# An antibody against streptococcal EIIB, mutation by mutation

The surface this antibody covers on its target, the PTS transporter subunit EIIB from Streptococcus, spans several strands, their neighbouring loops and part of a helix. All structures and binding effects described here are computed, and none is measured.

Target sequence: MASNTEIAKQVINAIGGASNVRSVAHCATRLRVMVKDETVIDKNTVENIEKVQGAFFNSGQYQIIFGTGTVNKIYDEVVAQGLTTTSNSDQKAAAATQGTAYQRAIRTF

Starting antibody Fv: VH: EVQLVESGGGLVQPGGSLRLSCAASGFTFSDSSMHWVRQAPGKGLEWVAYILIDAGVTSYADSVKGRFTISADTSKNTAYLQMNSLRAEDTAVYYCARDDLMLGGAIAYWGQGTLVTVSS VL: DIQMTQSPSSLSASVGDRVTITCRASQSILDRLAWYQQKPGKAPKLLIYSASSLQSGVPSRFSGSRSGTDFTLTISSLQPEDFATYYCQQRRGFTSTFGQGTKVEIK

Folding the sequences together gives this model.
Amino acid sequence: MASNTEIAKQVINAIGGASNVRSVAHCATRLRVMVKDETVIDKNTVENIEKVQGAFFNSGQYQIIFGTGTVNKIYDEVVAQGLTTTSNSDQKAAAATQGTAYQRAIRTF
Amino acid sequence: EVQLVESGGGLVQPGGSLRLSCAASGFTFSDSSMHWVRQAPGKGLEWVAYILIDAGVTSYADSVKGRFTISADTSKNTAYLQMNSLRAEDTAVYYCARDDLMLGGAIAYWGQGTLVTVSS
Amino acid sequence: DIQMTQSPSSLSASVGDRVTITCRASQSILDRLAWYQQKPGKAPKLLIYSASSLQSGVPSRFSGSRSGTDFTLTISSLQPEDFATYYCQQRRGFTSTFGQGTKVEIK
């Protein structure tokens, strides 16, 4: 049985490492991650991590389901490993502007 | 203290529609995942549908895709199963069930079930 | 879809016997397997979660184990109240599958 520290390490590695992470937030049941490059996320590995009940993209975030209580412990371990944290609402706002800016840049070309 | 109460079962003709309700109490509904599980008379358990309530993520058994829709109303703490194009093989007791993420997604809490009979 | 093959479909045993029931998953489900007991006219009752963890209030004669994609429920000393049907359930991601069930009859 993996410790919460080990689980947090596995999550960080599977989403492309700390260098790929823009920010981390959580809600009552899920860890919410905004990354620099979504194509680096190993979705199959994430879904196979102990205590992960599922994972999906929604609202511009990669959301990893841990459940009430467990998510707080995993979030604390992620913070202890030095990742940037923010509120869920601020993370959602950042995700919305990221897609729009990219699409406008492509069209200008 | 967790309670799940199904309602809406009954007799319906093939091709008809029925909506089941699952009134929930004793836990934070919006933070939860819910299932519908059915059991035909004398048969085993069959998983039907799943919802992650606050995100609206849903999934269905192949036998019901396109005909059944799971939903939730957080203002009423109630999950629903809309069943359309009903067939005789949909005859079963329908349980609503709370997925418990602390238990690896196992179901510790079940309703008592509501009977749906699809017959001419 | 992940299929769960449960065996045997039924068995008869005496009080005090050791009973084993198996489920095999068609692909890896890690430890995301639960065991349930169901008595006639009742909703299922959770026995084992996460392949081997005993649910609160369940007697210690019940145990679960995993070897790869093979899962076993064991009743170490069968009691008269253990007459029931038993189901395994996998829950990987957002879908779920039950085994076909094992009816345990007490001689």

Numbering is sequential along each chain. Each trial is compared with the baseline, the best design so far.

## Trial 1: tyrosine in place of heavy-chain Leu101

Problem: This CDR-H3 leucine packs against target Gln53, Ile65 and Gly67. What affinity change is expected with tyrosine?

Solution: None to speak of, so the baseline stays. Tyrosine keeps only the Gly67 contact, and its broad ring may make up for the others.

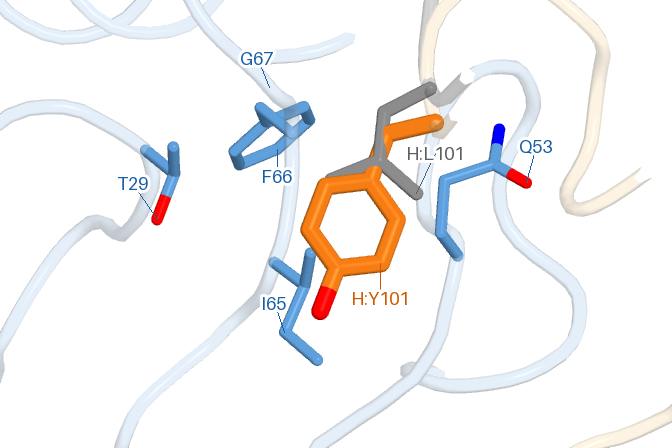
Tyrosine (orange, new) replaces heavy-chain Leu101 (gray, old) beside target Gln53, Ile65 and Gly67 (blue). Dashes in these pictures mark polar contacts in a single prediction; the text counts only contacts that most of the models share.

## Trial 2: tyrosine in place of heavy-chain Leu52, isoleucine in place of light-chain Arg32, serine in place of light-chain Arg91

Problem: Leu52 rests on target Arg30, Phe56 and Ile65. Arg32 hydrogen-bonds to the target backbone at Glu47, Ile49 and Val52, while Arg91 grazes target Gln53. Is the predicted effect enhancing, neutral or detrimental?

Solution: Detrimental, and the mutations are dropped. No reliable binding arrangement emerges. Isoleucine cannot make arginine's hydrogen bonds, but any of the changes could be responsible.

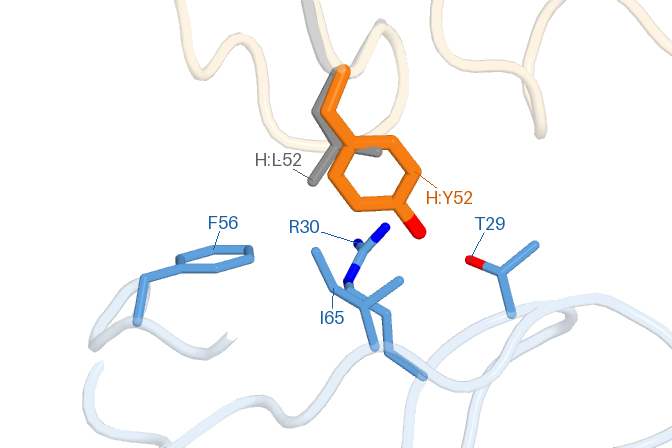
Tyrosine replaces heavy-chain Leu52 near target Arg30, Phe56 and Ile65, overlaid on the earlier pose.

## Trial 3: tyrosine in place of heavy-chain Leu101, serine in place of heavy-chain Gly105, phenylalanine in place of light-chain Arg32

Problem: Leu101 and Arg32 make the contacts above, and Gly105's backbone hydrogen-bonds to target Gln53. Is this variant predicted to improve on the baseline?

Solution: No, it is a step backward and is set aside. Its placement becomes uncertain. Tyr101 is tolerated alone, so suspicion falls on the other mutations.

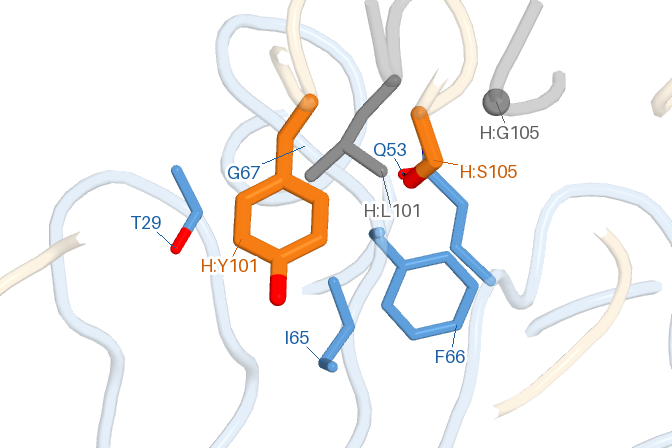
Tyrosine and serine replace heavy-chain Leu101 and Gly105 near target Gln53 and Ile65.

## Trial 4: alanine in place of heavy-chain Gly105

Problem: Gly105 offers its backbone to target Gln53. How is affinity expected to change with a methyl group added?

Solution: It increases, making this the baseline. Ala105 only brushes Gln53, and the backbone hydrogen bond passes to heavy-chain Leu101. That leucine leaves target Gly67, and heavy-chain Leu52 leaves target Ile65. Alanine, being less flexible than glycine, may steady the loop.

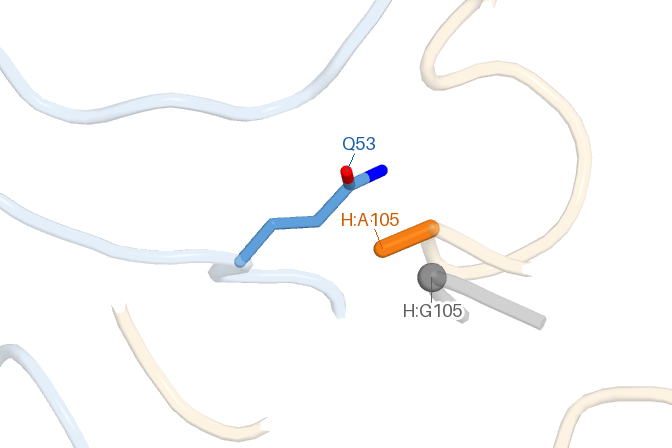
Alanine replaces heavy-chain Gly105 beside target Gln53.

## Trial 5: glycine in place of light-chain Arg32

Problem: This CDR-L1 arginine bonds to the backbone of target Glu47, Ile49 and Val52. How should glycine's predicted effect be classified?

Solution: Strongly detrimental, and the arginine stays. The antibody has no dependable pose. Arginine can donate hydrogen bonds to several carbonyl oxygens at once, which probably anchors the light chain.

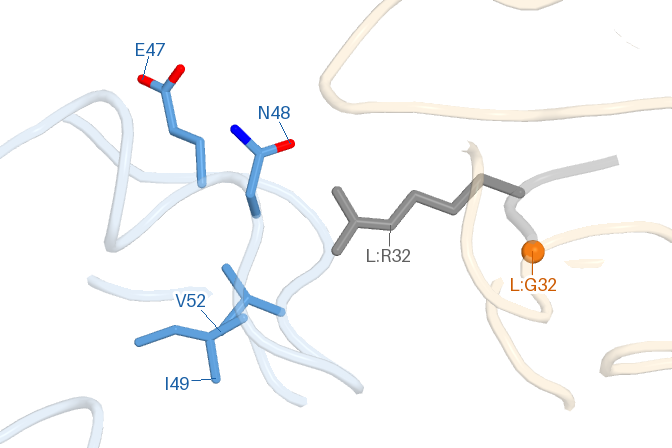
Glycine replaces light-chain Arg32 near target Glu47, Ile49 and Val52.

## Trial 6: isoleucine in place of heavy-chain Asp31

Problem: Asp31, in CDR-H1, lies against target Ala28. Is isoleucine a predicted improvement?

Solution: No, it is roughly equal and is not adopted. Ile31 skims target Thr29, while heavy-chain Leu101 regains target Gly67 and loses its hydrogen bond to target Gln53. These shifts may cancel.

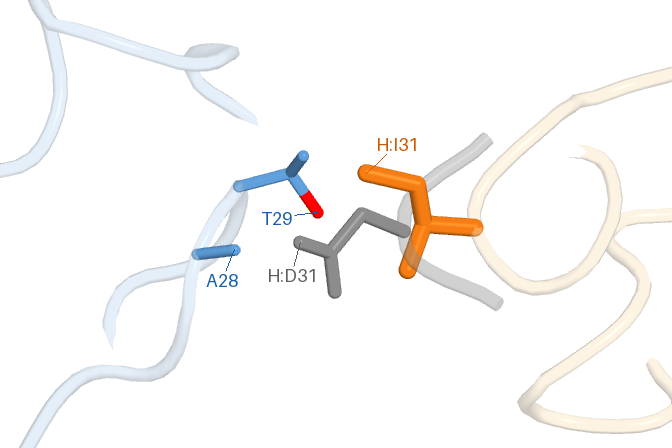
Isoleucine replaces heavy-chain Asp31 beside target Ala28 and Thr29.

## Trial 7: tyrosine in place of heavy-chain Asp54

Problem: Asp54, in CDR-H2, forms a salt bridge with target Arg30. What is the expected affinity change?

Solution: A large decrease, so the baseline holds. The complex cannot be modelled with confidence. Tyrosine is uncharged and bulky, and the lost charge pairing is a likely cause.

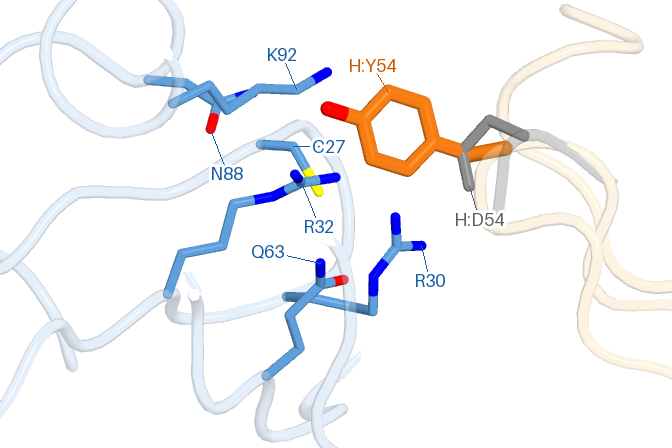
Tyrosine replaces heavy-chain Asp54 near target Arg30 and Gln63, overlaid on the earlier pose.

## Trial 8: tyrosine in place of heavy-chain Leu101, asparagine in place of heavy-chain Gly104

Problem: Leu101 now packs against target Thr29, Gln53 and Ile65, with its backbone bonded to Gln53, which Gly104 just reaches. Is the pair predicted to help, harm or be neutral?

Solution: Neutral, leaving the baseline unchanged. Tyr101 adds target Gly67 to the packing but loses the backbone bond, while Asn104 hydrogen-bonds to Gln53. This looks like an even trade.

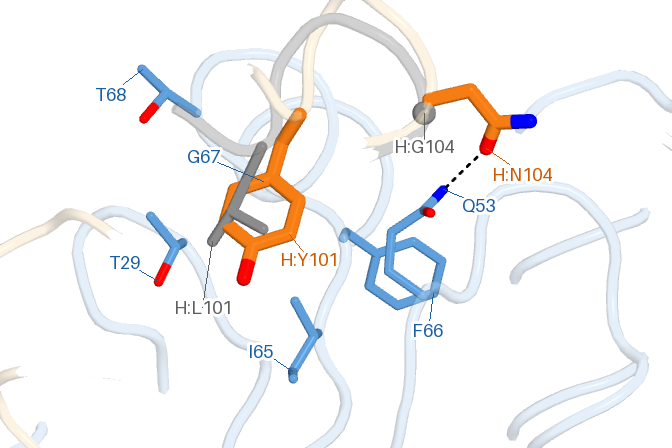
Tyrosine and asparagine replace heavy-chain Leu101 and Gly104 near target Thr29, Gln53 and Ile65.

## Trial 9: asparagine in place of heavy-chain Asp54, lysine in place of light-chain Leu30

Problem: Asp54 pairs with target Arg30, and Leu30 leans on target Asn48. Is this variant expected to beat the baseline?

Solution: No, it falls far behind and is discarded. No convincing pose remains. Asparagine keeps aspartate's shape without its charge, again pointing to the salt bridge, though the lysine may contribute.

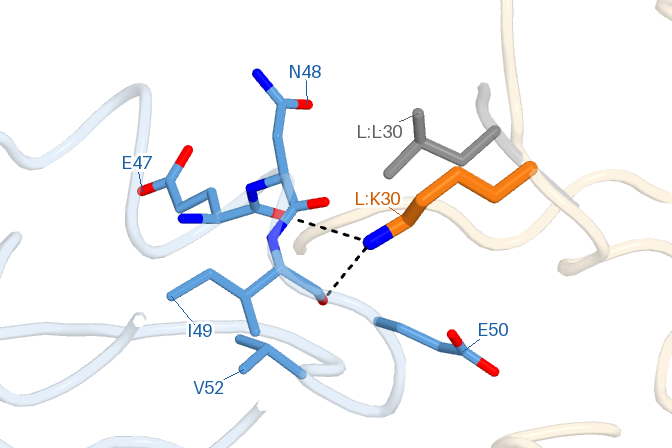
Lysine replaces light-chain Leu30 near target Asn48 and Glu50.

## Trial 10: threonine in place of light-chain Phe94

Problem: This CDR-L3 ring covers target Ala55, Phe56 and Ile65. What should happen to predicted affinity?

Solution: It drops sharply, and threonine is rejected. The antibody's position is unresolved. Threonine is probably too short and polar for this hydrophobic patch.

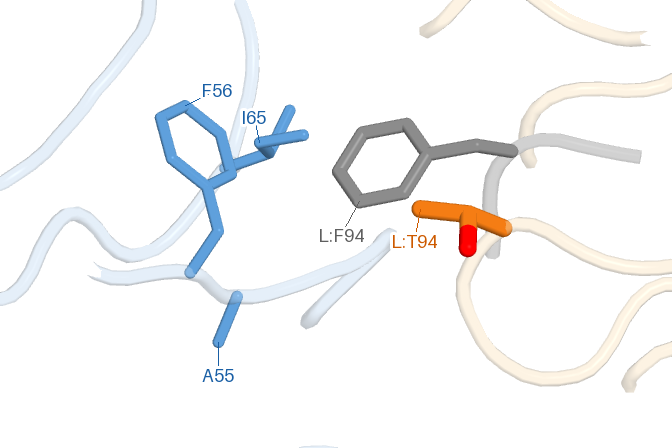
Threonine replaces light-chain Phe94 near target Ala55, Phe56 and Ile65.

## Trial 11: alanine in place of light-chain Arg32, serine in place of light-chain Arg92

Problem: Arg32 holds the target backbone, and Arg92 hydrogen-bonds to target Asn48. Is the modelled effect enhancing, neutral or detrimental?

Solution: Strongly detrimental, so both arginines stay. No trustworthy pose is found. Losing Arg32 could be explanation enough, which leaves Arg92's own importance open.

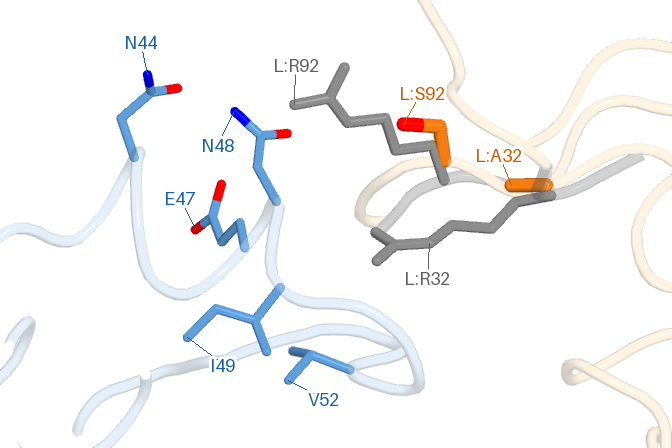
Alanine and serine replace light-chain Arg32 and Arg92 near target Glu47 and Asn48, overlaid on the earlier pose.

## Trial 12: isoleucine in place of heavy-chain Asp31, tyrosine in place of heavy-chain Leu101, asparagine in place of heavy-chain Gly104

Problem: Asp31 touches target Ala28, Leu101 meets target Thr29, Gln53 and Ile65, and Gly104 grazes Gln53. Is the combination a predicted improvement?

Solution: Yes, and all three mutations join the baseline. Ile31 packs against target Ala28 and Thr29, and Tyr101 against target Thr29, Ile65 and Gly67. Asn104 hardly contacts Gln53. The parts are neutral in trials 6 and 8, so the gain may come from isoleucine and tyrosine enclosing Thr29 together.

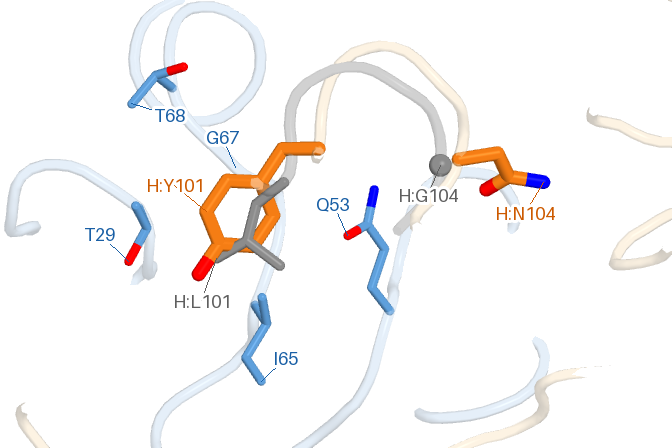
Tyrosine and asparagine replace heavy-chain Leu101 and Gly104 near target Thr29, Ile65 and Gly67.

## Trial 13: aspartate in place of heavy-chain Met102, leucine in place of light-chain Phe94

Problem: Met102 brushes target Thr68, while Phe94 spreads over target Gly54, Ala55, Phe56 and Ile65. What affinity change is expected?

Solution: A large increase, and both mutations are kept. Asp102 makes no lasting target contact, and Leu94 retains only Phe56. Elsewhere, heavy-chain Leu52 regains target Ile65, heavy-chain Val57 meets target Asn58, and light-chain Arg91 bonds to the backbone of target Gln53. Leucine, smaller but still hydrophobic, may let its neighbours settle closer, although neither mutation is tested alone.

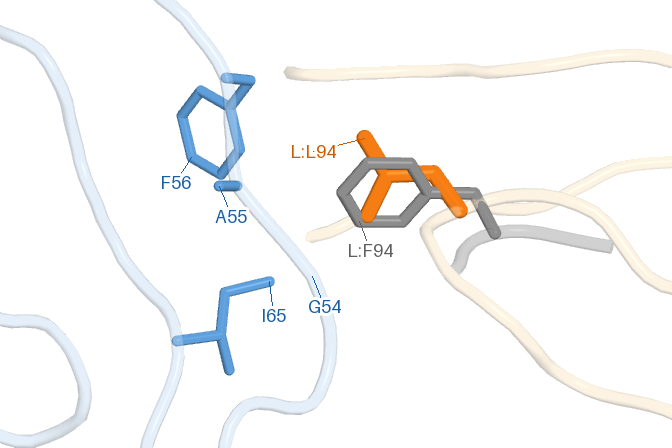
Leucine replaces light-chain Phe94 near target Ala55, Phe56 and Ile65.

## Trial 14: methionine in place of heavy-chain Ile31

Problem: Ile31 now sits against target Thr29. How should methionine's predicted effect be classified?

Solution: Strongly detrimental, so isoleucine remains. Met31 only skims target Ala28 and Thr29. Its flexible side chain may pack less snugly, but the contacts hardly explain so large a loss.

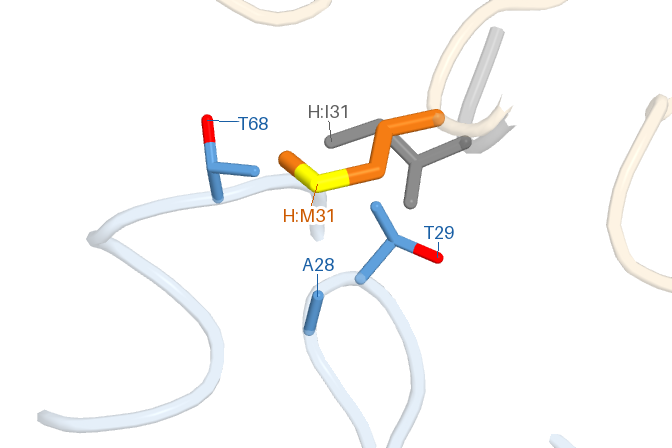
Methionine replaces heavy-chain Ile31 near target Ala28 and Thr29.

## Trial 15: valine in place of heavy-chain Leu52, tyrosine in place of heavy-chain Ala55

Problem: Leu52 contacts target Arg30, Phe56 and Ile65. Ala55 also touches Phe56, and its backbone bonds to target Asn58. Is this pair expected to improve binding?

Solution: No, it is a long step backward and is dropped. The pose becomes uncertain. Valine may fall short, tyrosine may crowd the strands, or both.

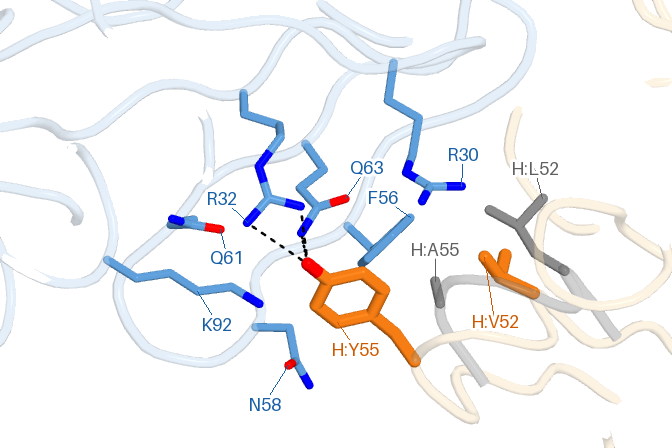
Valine and tyrosine replace heavy-chain Leu52 and Ala55 near target Arg30, Phe56 and Asn58, overlaid on the earlier pose.

## Trial 16: glycine in place of light-chain Leu30

Problem: Leu30 rests on target Asn48. What affinity change is expected without its side chain?

Solution: An increase, and glycine is adopted. Gly30 has no steady target contact, but light-chain Arg32 now packs against Asn48, while light-chain Arg91 loses its bond to target Gln53. Removing leucine may give Arg32 room.

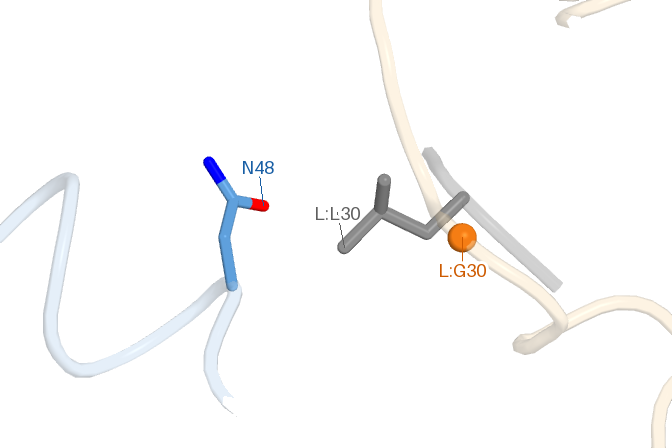
Glycine replaces light-chain Leu30 beside target Asn48.

## The resulting design

The best design comes from trial 16. It carries heavy-chain Ile31, Tyr101, Asp102, Asn104 and Ala105, with light-chain Gly30 and Leu94. Its interface is confidently modelled, and its predicted binding is far better than the starting antibody's.

Final sequence: VH: EVQLVESGGGLVQPGGSLRLSCAASGFTFSISSMHWVRQAPGKGLEWVAYILIDAGVTSYADSVKGRFTISADTSKNTAYLQMNSLRAEDTAVYYCARDDYDLNAAIAYWGQGTLVTVSS VL: DIQMTQSPSSLSASVGDRVTITCRASQSIGDRLAWYQQKPGKAPKLLIYSASSLQSGVPSRFSGSRSGTDFTLTISSLQPEDFATYYCQQRRGLTSTFGQGTKVEIK

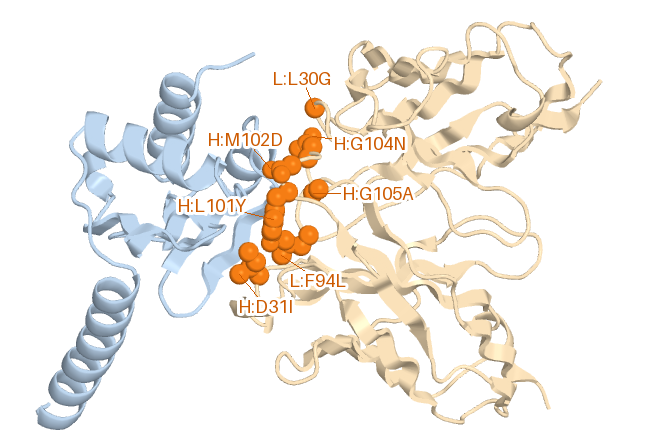
The final complex shows the target in pale blue, the antibody in pale orange and the changed side chains as orange spheres.

## What this target wants

The predictions favor two charged anchors: heavy-chain Asp54 against target Arg30, and light-chain Arg32 against the backbone of target Glu47, Ile49 and Val52. Light-chain Arg92 adds hydrogen bonds to target Asn44 and Asn48 and a salt bridge to Glu47, though its value is never isolated.

Around target Phe56, they favor modest hydrophobic side chains: heavy-chain Leu52, Ala55 and Val57, and light-chain Leu94, which arrives together with heavy-chain Asp102. At target Thr29, heavy-chain Ile31 and Tyr101 do well in combination with Asn104. Small residues suit heavy-chain 105 (alanine) and light-chain 30 (glycine).

The predictions argue against replacing either anchor, and against threonine at light-chain 94 or methionine at heavy-chain 31. Heavy-chain Leu52 is also best kept, although it is only ever changed alongside other residues.